The site on this Planctomycetota ferredoxin posed a problem of mixed chemistry. Acidic, basic and aliphatic side chains lay together on helices and adjoining loops, so an antibody Fv had to cover nonpolar surface while compensating polar groups for the water they lost. All structures and binding changes described here were computed, not measured.

Target sequence: MKDVKNGKPEVASAAKKAVKLGFGRSSHVLVICMDRKTGKCCKGEAMAEAWKHLKTRCRELRKAGHAPVIRIKSACLDICKAGPIIGVLPDDVWYGFCTPAVIDRIFDEHLAKGDIVNEYVIASNQQTS

Starting Fv: VH: EVQLQQSGAELVRAGSSVKMSCKASGYPFTNYAMNWVKQRPGQGLEWIGYIITYSGYTKYNEKFKGKTTLTVDKSSSTAYMQLRSLTSEDSAVYFCARGKRIKRRYIIDYWGQGTTLTVSS VL: DISMTQGTSSLSARLGDRVTISCRASQDISNRLNWYQQKPDGTVSLLIYYASNLQSGVPSRFSGSGSGTDYSLTISTLEQEDIATYFCQQNYGSPDTFGGGTKLEIK

Numbering ran sequentially along each chain, with no antibody scheme. Binder residues are marked VH or VL, and each mutant was made from the best design so far, called the incumbent.

The first mutant carried VH p.Asn31Val in CDR-H1. The asparagine's partners were unknown, because the starting Fv could not be placed reliably on the target. With this substitution, predicted affinity fell. The mutant's placement was also uncertain, so no contact explained the cost of trading an amide for a branched hydrocarbon.

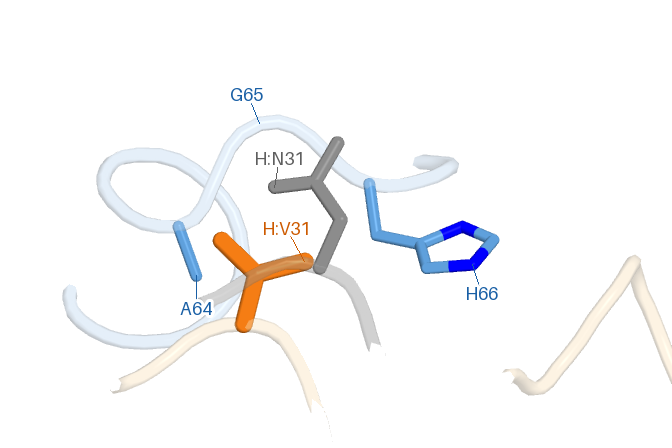
VH p.Asn31Val is shown with the old side chain in gray, the new one in orange, and target Ala64, Gly65 and His66 in blue. Here and below, any dashes link polar atoms that lie close in one sampled model; a bond that most other predictions lack is treated as absent in the text.

VH p.Tyr106Gln replaced a CDR-H3 aromatic ring, whose contacts were likewise undefined, with a flexible amide. In the computational screen, it was predicted to weaken binding. No dependable complex emerged to show why.

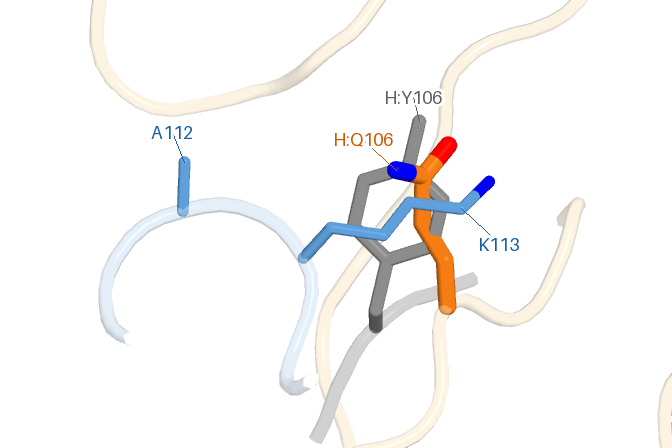
VH p.Tyr106Gln is shown with target Ala112 and Lys113.

VH p.Tyr50Phe + VH p.Arg104Lys + VL p.Arg32His altered CDR-H2, CDR-H3 and CDR-L1, at residues with no assignable partners. The takeaway was that modelled binding deteriorated. The binding mode remained unresolved, and the loss of the hydroxyl could not be separated from that of either guanidinium group.

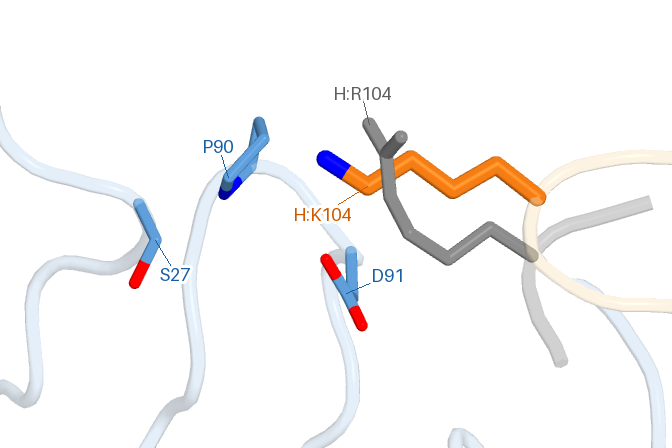
VH p.Arg104Lys is shown with target Ser27, Pro90 and Asp91, the old binder superposed on the new pose.

VH p.Arg104Gly removed a cationic CDR-H3 side chain of unknown contacts. The computed verdict was an impaired binder. Lost charge or added loop flexibility might have been responsible, but the structure was too uncertain to say. The starting Fv remained the incumbent.

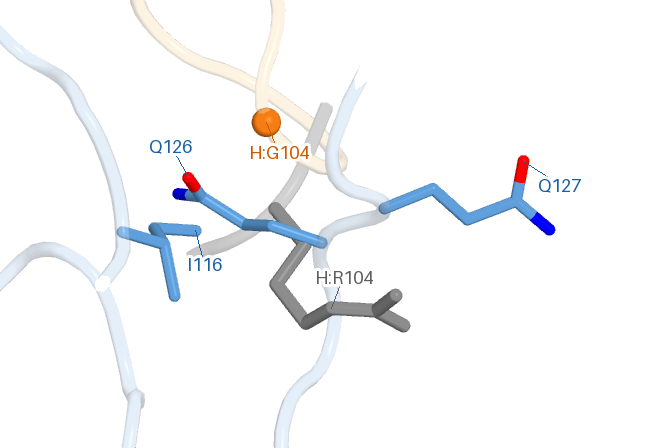
VH p.Arg104Gly is shown with target Ile116, Gln126 and Gln127, the old binder superposed on the new pose.

VH p.Ile52Val + VH p.Gly56Asp + VL p.Tyr92Phe was examined next, changing CDR-H2 and CDR-L3 residues that had no established partners. Predicted binding was greatly enhanced, and this mutant became the incumbent. The Fv now adopted a well-defined pose, with VH Val52 resting against target Asp108 and Ala112, while VH Asp56 and VL Phe92 made no persistent contact. The shorter valine may have let CDR-H2 settle against this helix, although no substitution could be credited individually.

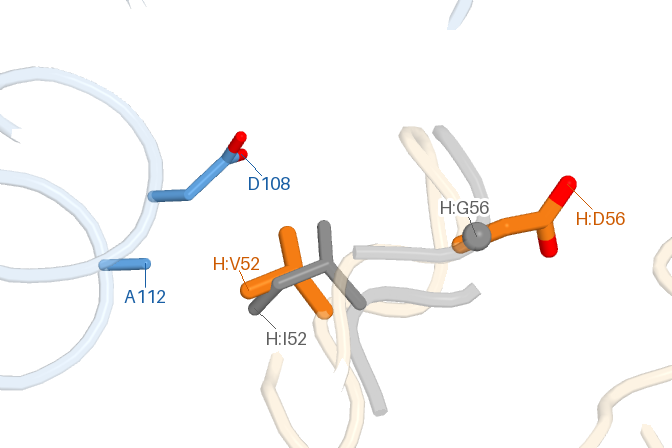
VH p.Ile52Val + VH p.Gly56Asp is shown with target Asp108 and Ala112.

VH p.Asn31Val was then tried in this background, where the asparagine lay against target His66 and hydrogen-bonded to its backbone. Through this substitution, predicted affinity rose, and it was carried forward. The valine lay against target Gly65, and the backbone of VH Thr30 gained a hydrogen bond to target His66, while VH Val52 lost touch with target Ala112. A compact branched side chain probably suited the surface left open by the glycine. Its opposite effect in the starting Fv suggested that the benefit depended on the rest of the interface.

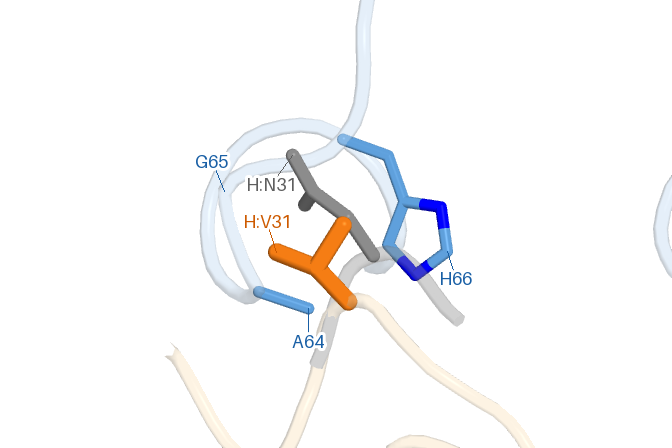
VH p.Asn31Val is shown with target Ala64, Gly65 and His66.

The next mutant combined VH p.Tyr54Phe + VH p.Arg101Tyr. In CDR-H2, VH Tyr54 had hydrogen-bonded to target Arg57 and contacted target Glu60, Leu61, Ala64 and His66. In CDR-H3, VH Arg101 had formed a salt bridge with target Asp91, bonded to the target His110 backbone and touched target Gly114. The screen predicted weaker binding.

VH Phe54 retained only target Leu61 and Ala64. VH Tyr101 hydrogen-bonded to target Asp91 and spread over target His28, His110, Leu111, Lys113 and Gly114, while framework VH Trp47 reached target Lys113. The added packing may not have repaid the lost salt bridge, but either substitution could have caused the decline.

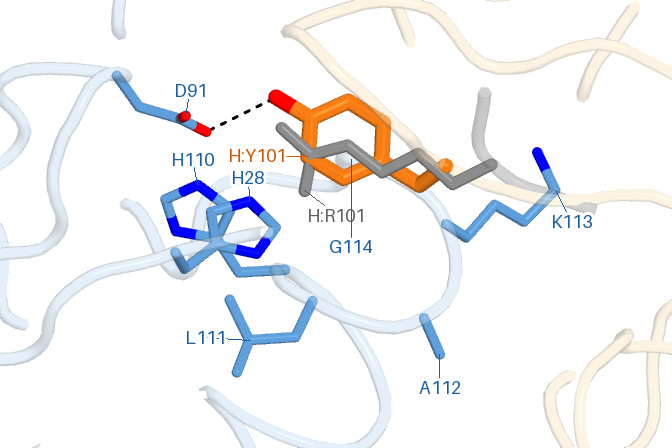
VH p.Arg101Tyr is shown with target His28, Asp91 and His110 through Gly114.

In VH p.Tyr54Phe + VH p.Ser55Gly + VL p.Arg32Gln, the tyrosine that bonded to target Arg57 was again replaced. The serine had hydrogen-bonded to target Asp108, and the arginine had only grazed target Lys113 and Gly114. The upshot was that modelled binding deteriorated sharply, and the Fv could no longer be placed reliably. Removing neighbouring hydroxyls while introducing a flexible glycine may have unseated CDR-H2, though a contribution from VL could not be excluded.

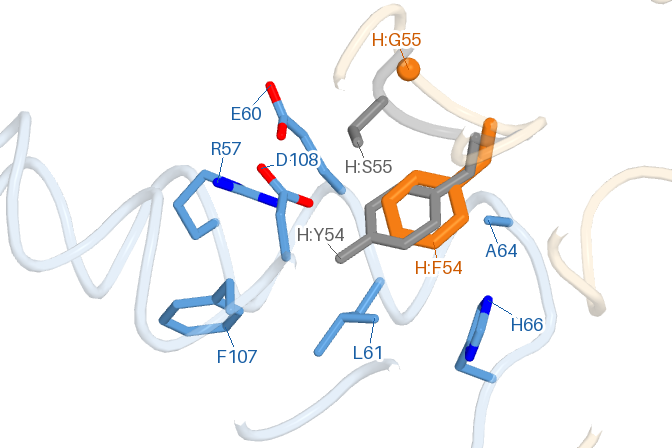
VH p.Tyr54Phe + VH p.Ser55Gly is superposed on the earlier pose, with target residues including Arg57, Glu60, Leu61 and Asp108.

VH p.Tyr54Lys + VH p.Tyr106Thr removed the ring lying along the target helix from Arg57 to Ala64, together with the CDR-H3 ring that leaned on target Lys113. The computed verdict was a severely impaired binder, with no trustworthy pose. The lysine might have been repelled by target Arg57, or the threonine might have been too short to cover target Lys113. Neither idea was tested alone.

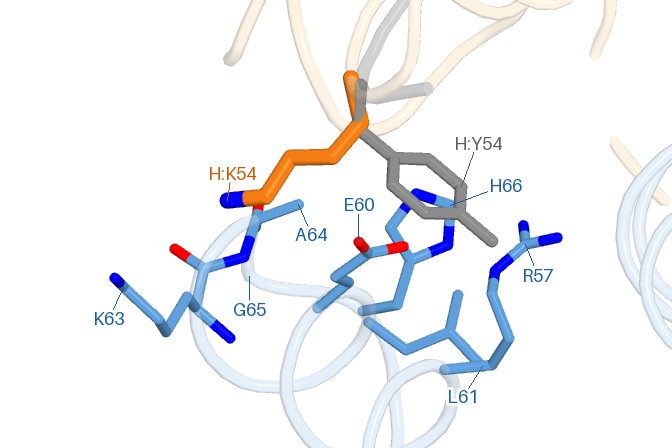
VH p.Tyr54Lys is superposed on the earlier pose, with target residues including Arg57, Glu60, Leu61 and Ala64.

VH p.Gly99Leu was examined at a CDR-H3 glycine that had no lasting contact with the target. Predicted binding was enhanced, giving a new incumbent. Both the leucine and VH Trp47 pressed against target Lys113. VH Val52 regained target Ala112, and VH Arg101 gained a hydrogen bond to the target Ser27 backbone. Lysine has a long hydrocarbon stem beneath its charge, and the leucine plausibly filled a gap beside it.

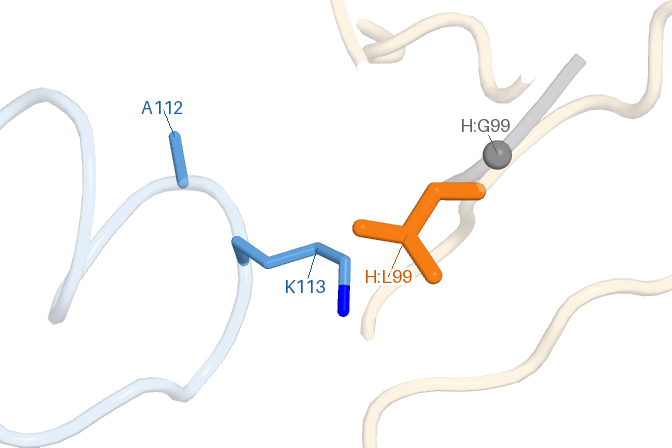
VH p.Gly99Leu is shown with target Ala112 and Lys113.

VH p.Tyr32His + VH p.Ile107Ala shrank residues in CDR-H1 and CDR-H3, neither of which had consistently touched the target. Through this pair, predicted affinity rose, and both substitutions were kept. The new residues also lacked stable contacts. Meanwhile, VH Arg104 lost its hydrogen bond to the target Pro90 backbone, and VH Tyr106 parted from target Ala112. The contacts did not explain the gain, although an indirect effect on loop shape was possible.

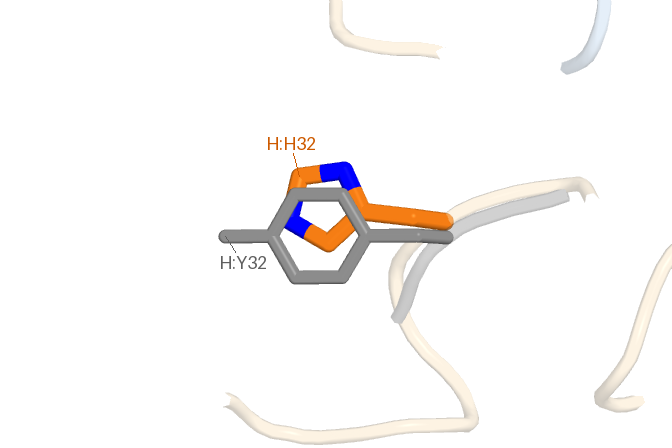
VH p.Tyr32His is shown with no target residue near enough to be drawn.

VH p.Val31Thr exchanged a methyl for a hydroxyl in the side chain that lay against target Gly65 and His66. The screen predicted essentially unchanged binding, so the incumbent kept valine. The threonine still touched target Gly65, and its backbone hydrogen-bonded to target His66. The shared β-branched shape appeared to matter more than strict hydrophobicity.

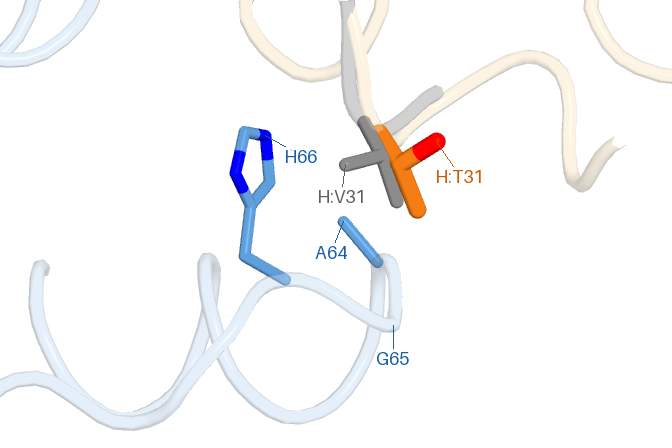
VH p.Val31Thr is shown with target Ala64, Gly65 and His66.

VH p.Tyr57Asn replaced a CDR-H2 tyrosine that covered target Asp108 and Glu109 and hydrogen-bonded to the latter. The takeaway was that modelled binding deteriorated. The asparagine touched and bonded to target Asp108 alone. VH Lys59 gained packing against target Glu109, while VL Phe92 lost target Gln127. The short amide probably lacked the reach and surface to span both acidic residues.

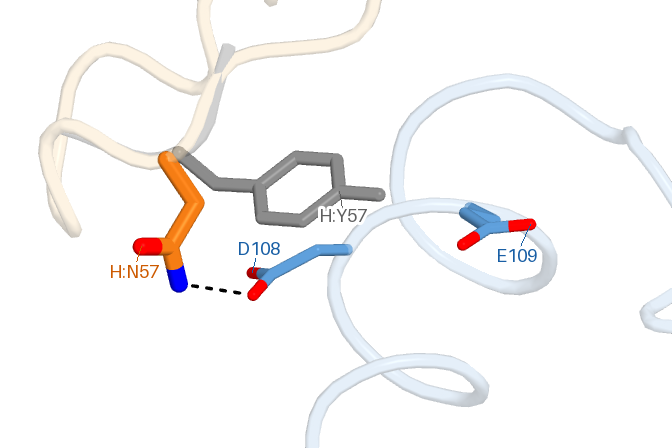
VH p.Tyr57Asn is shown with target Asp108 and Glu109.

VH p.Tyr54Val changed only the tyrosine that bonded to target Arg57 and rested on target Glu60, Leu61 and Ala64. The computed verdict was a roughly equivalent binder, and the incumbent stood. The valine retained target Glu60 and Ala64, while VH Thr30 no longer packed against that alanine. Neither the ring nor its hydrogen bond seemed essential in this background, which cautioned against blaming VH position 54 alone for the earlier losses.

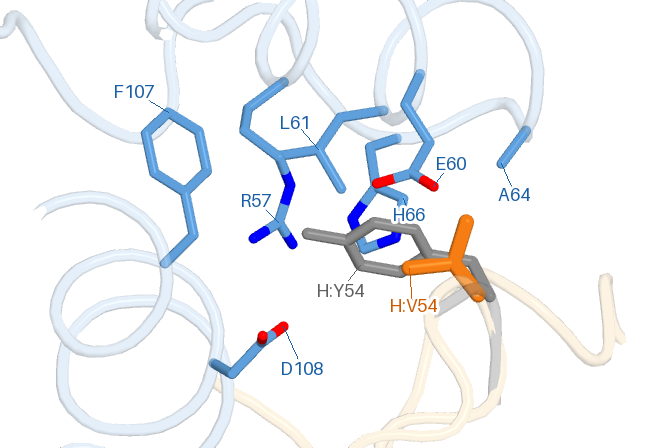
VH p.Tyr54Val is shown with target residues including Arg57, Glu60, Leu61 and Ala64.

The best design overall carried VH p.Asn31Val + VH p.Tyr32His + VH p.Ile52Val + VH p.Gly56Asp + VH p.Gly99Leu + VH p.Ile107Ala + VL p.Tyr92Phe. It had a confidently modelled interface and was predicted to bind far better than the starting Fv.

Final Fv: VH: EVQLQQSGAELVRAGSSVKMSCKASGYPFTVHAMNWVKQRPGQGLEWIGYIVTYSDYTKYNEKFKGKTTLTVDKSSSTAYMQLRSLTSEDSAVYFCARLKRIKRRYAIDYWGQGTTLTVSS VL: DISMTQGTSSLSARLGDRVTISCRASQDISNRLNWYQQKPDGTVSLLIYYASNLQSGVPSRFSGSGSGTDYSLTISTLEQEDIATYFCQQNFGSPDTFGGGTKLEIK

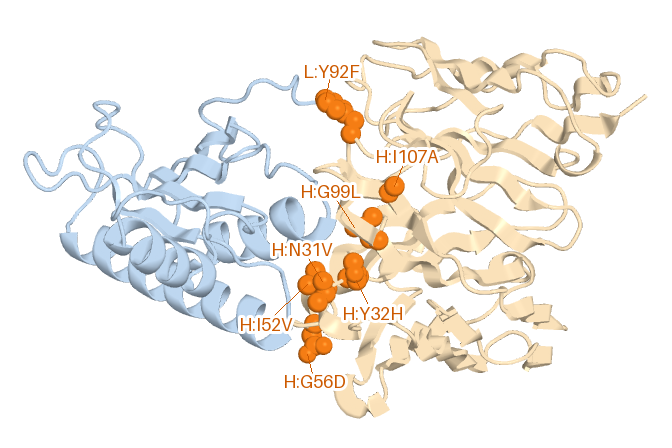
The final complex is shown with the target in pale blue, the binder in pale orange, and side chains differing from the start as orange spheres.

Taken together, the predictions favored enclosing target Lys113 with aliphatic and aromatic side chains (VH Trp47, Tyr50, Leu99 and Tyr106), while VL Asp96 paired with its charge. Along target Asp108, Glu109 and Ala112, they favored a design with compact VH Val52, hydroxyl donors at VH Ser55 and Tyr57, and a salt bridge from VH Lys59. Of these residues, single substitutions in a defined complex supported VH Leu99 and Tyr57. Exposed target backbone provided further hydrogen bonds, notably to VH Arg101, VH Tyr106 and VL Arg32.

Beside target Gly65, a small β-branched residue was preferred at VH position 31 once the pose was established, whereas VH position 54 accepted tyrosine or valine. The predictions disfavored shortening VH Tyr57 to asparagine, and the tested changes of VH Tyr54 together with VH Ser55, Arg101 or Tyr106. Added contacts alone were an unreliable guide to better predicted binding.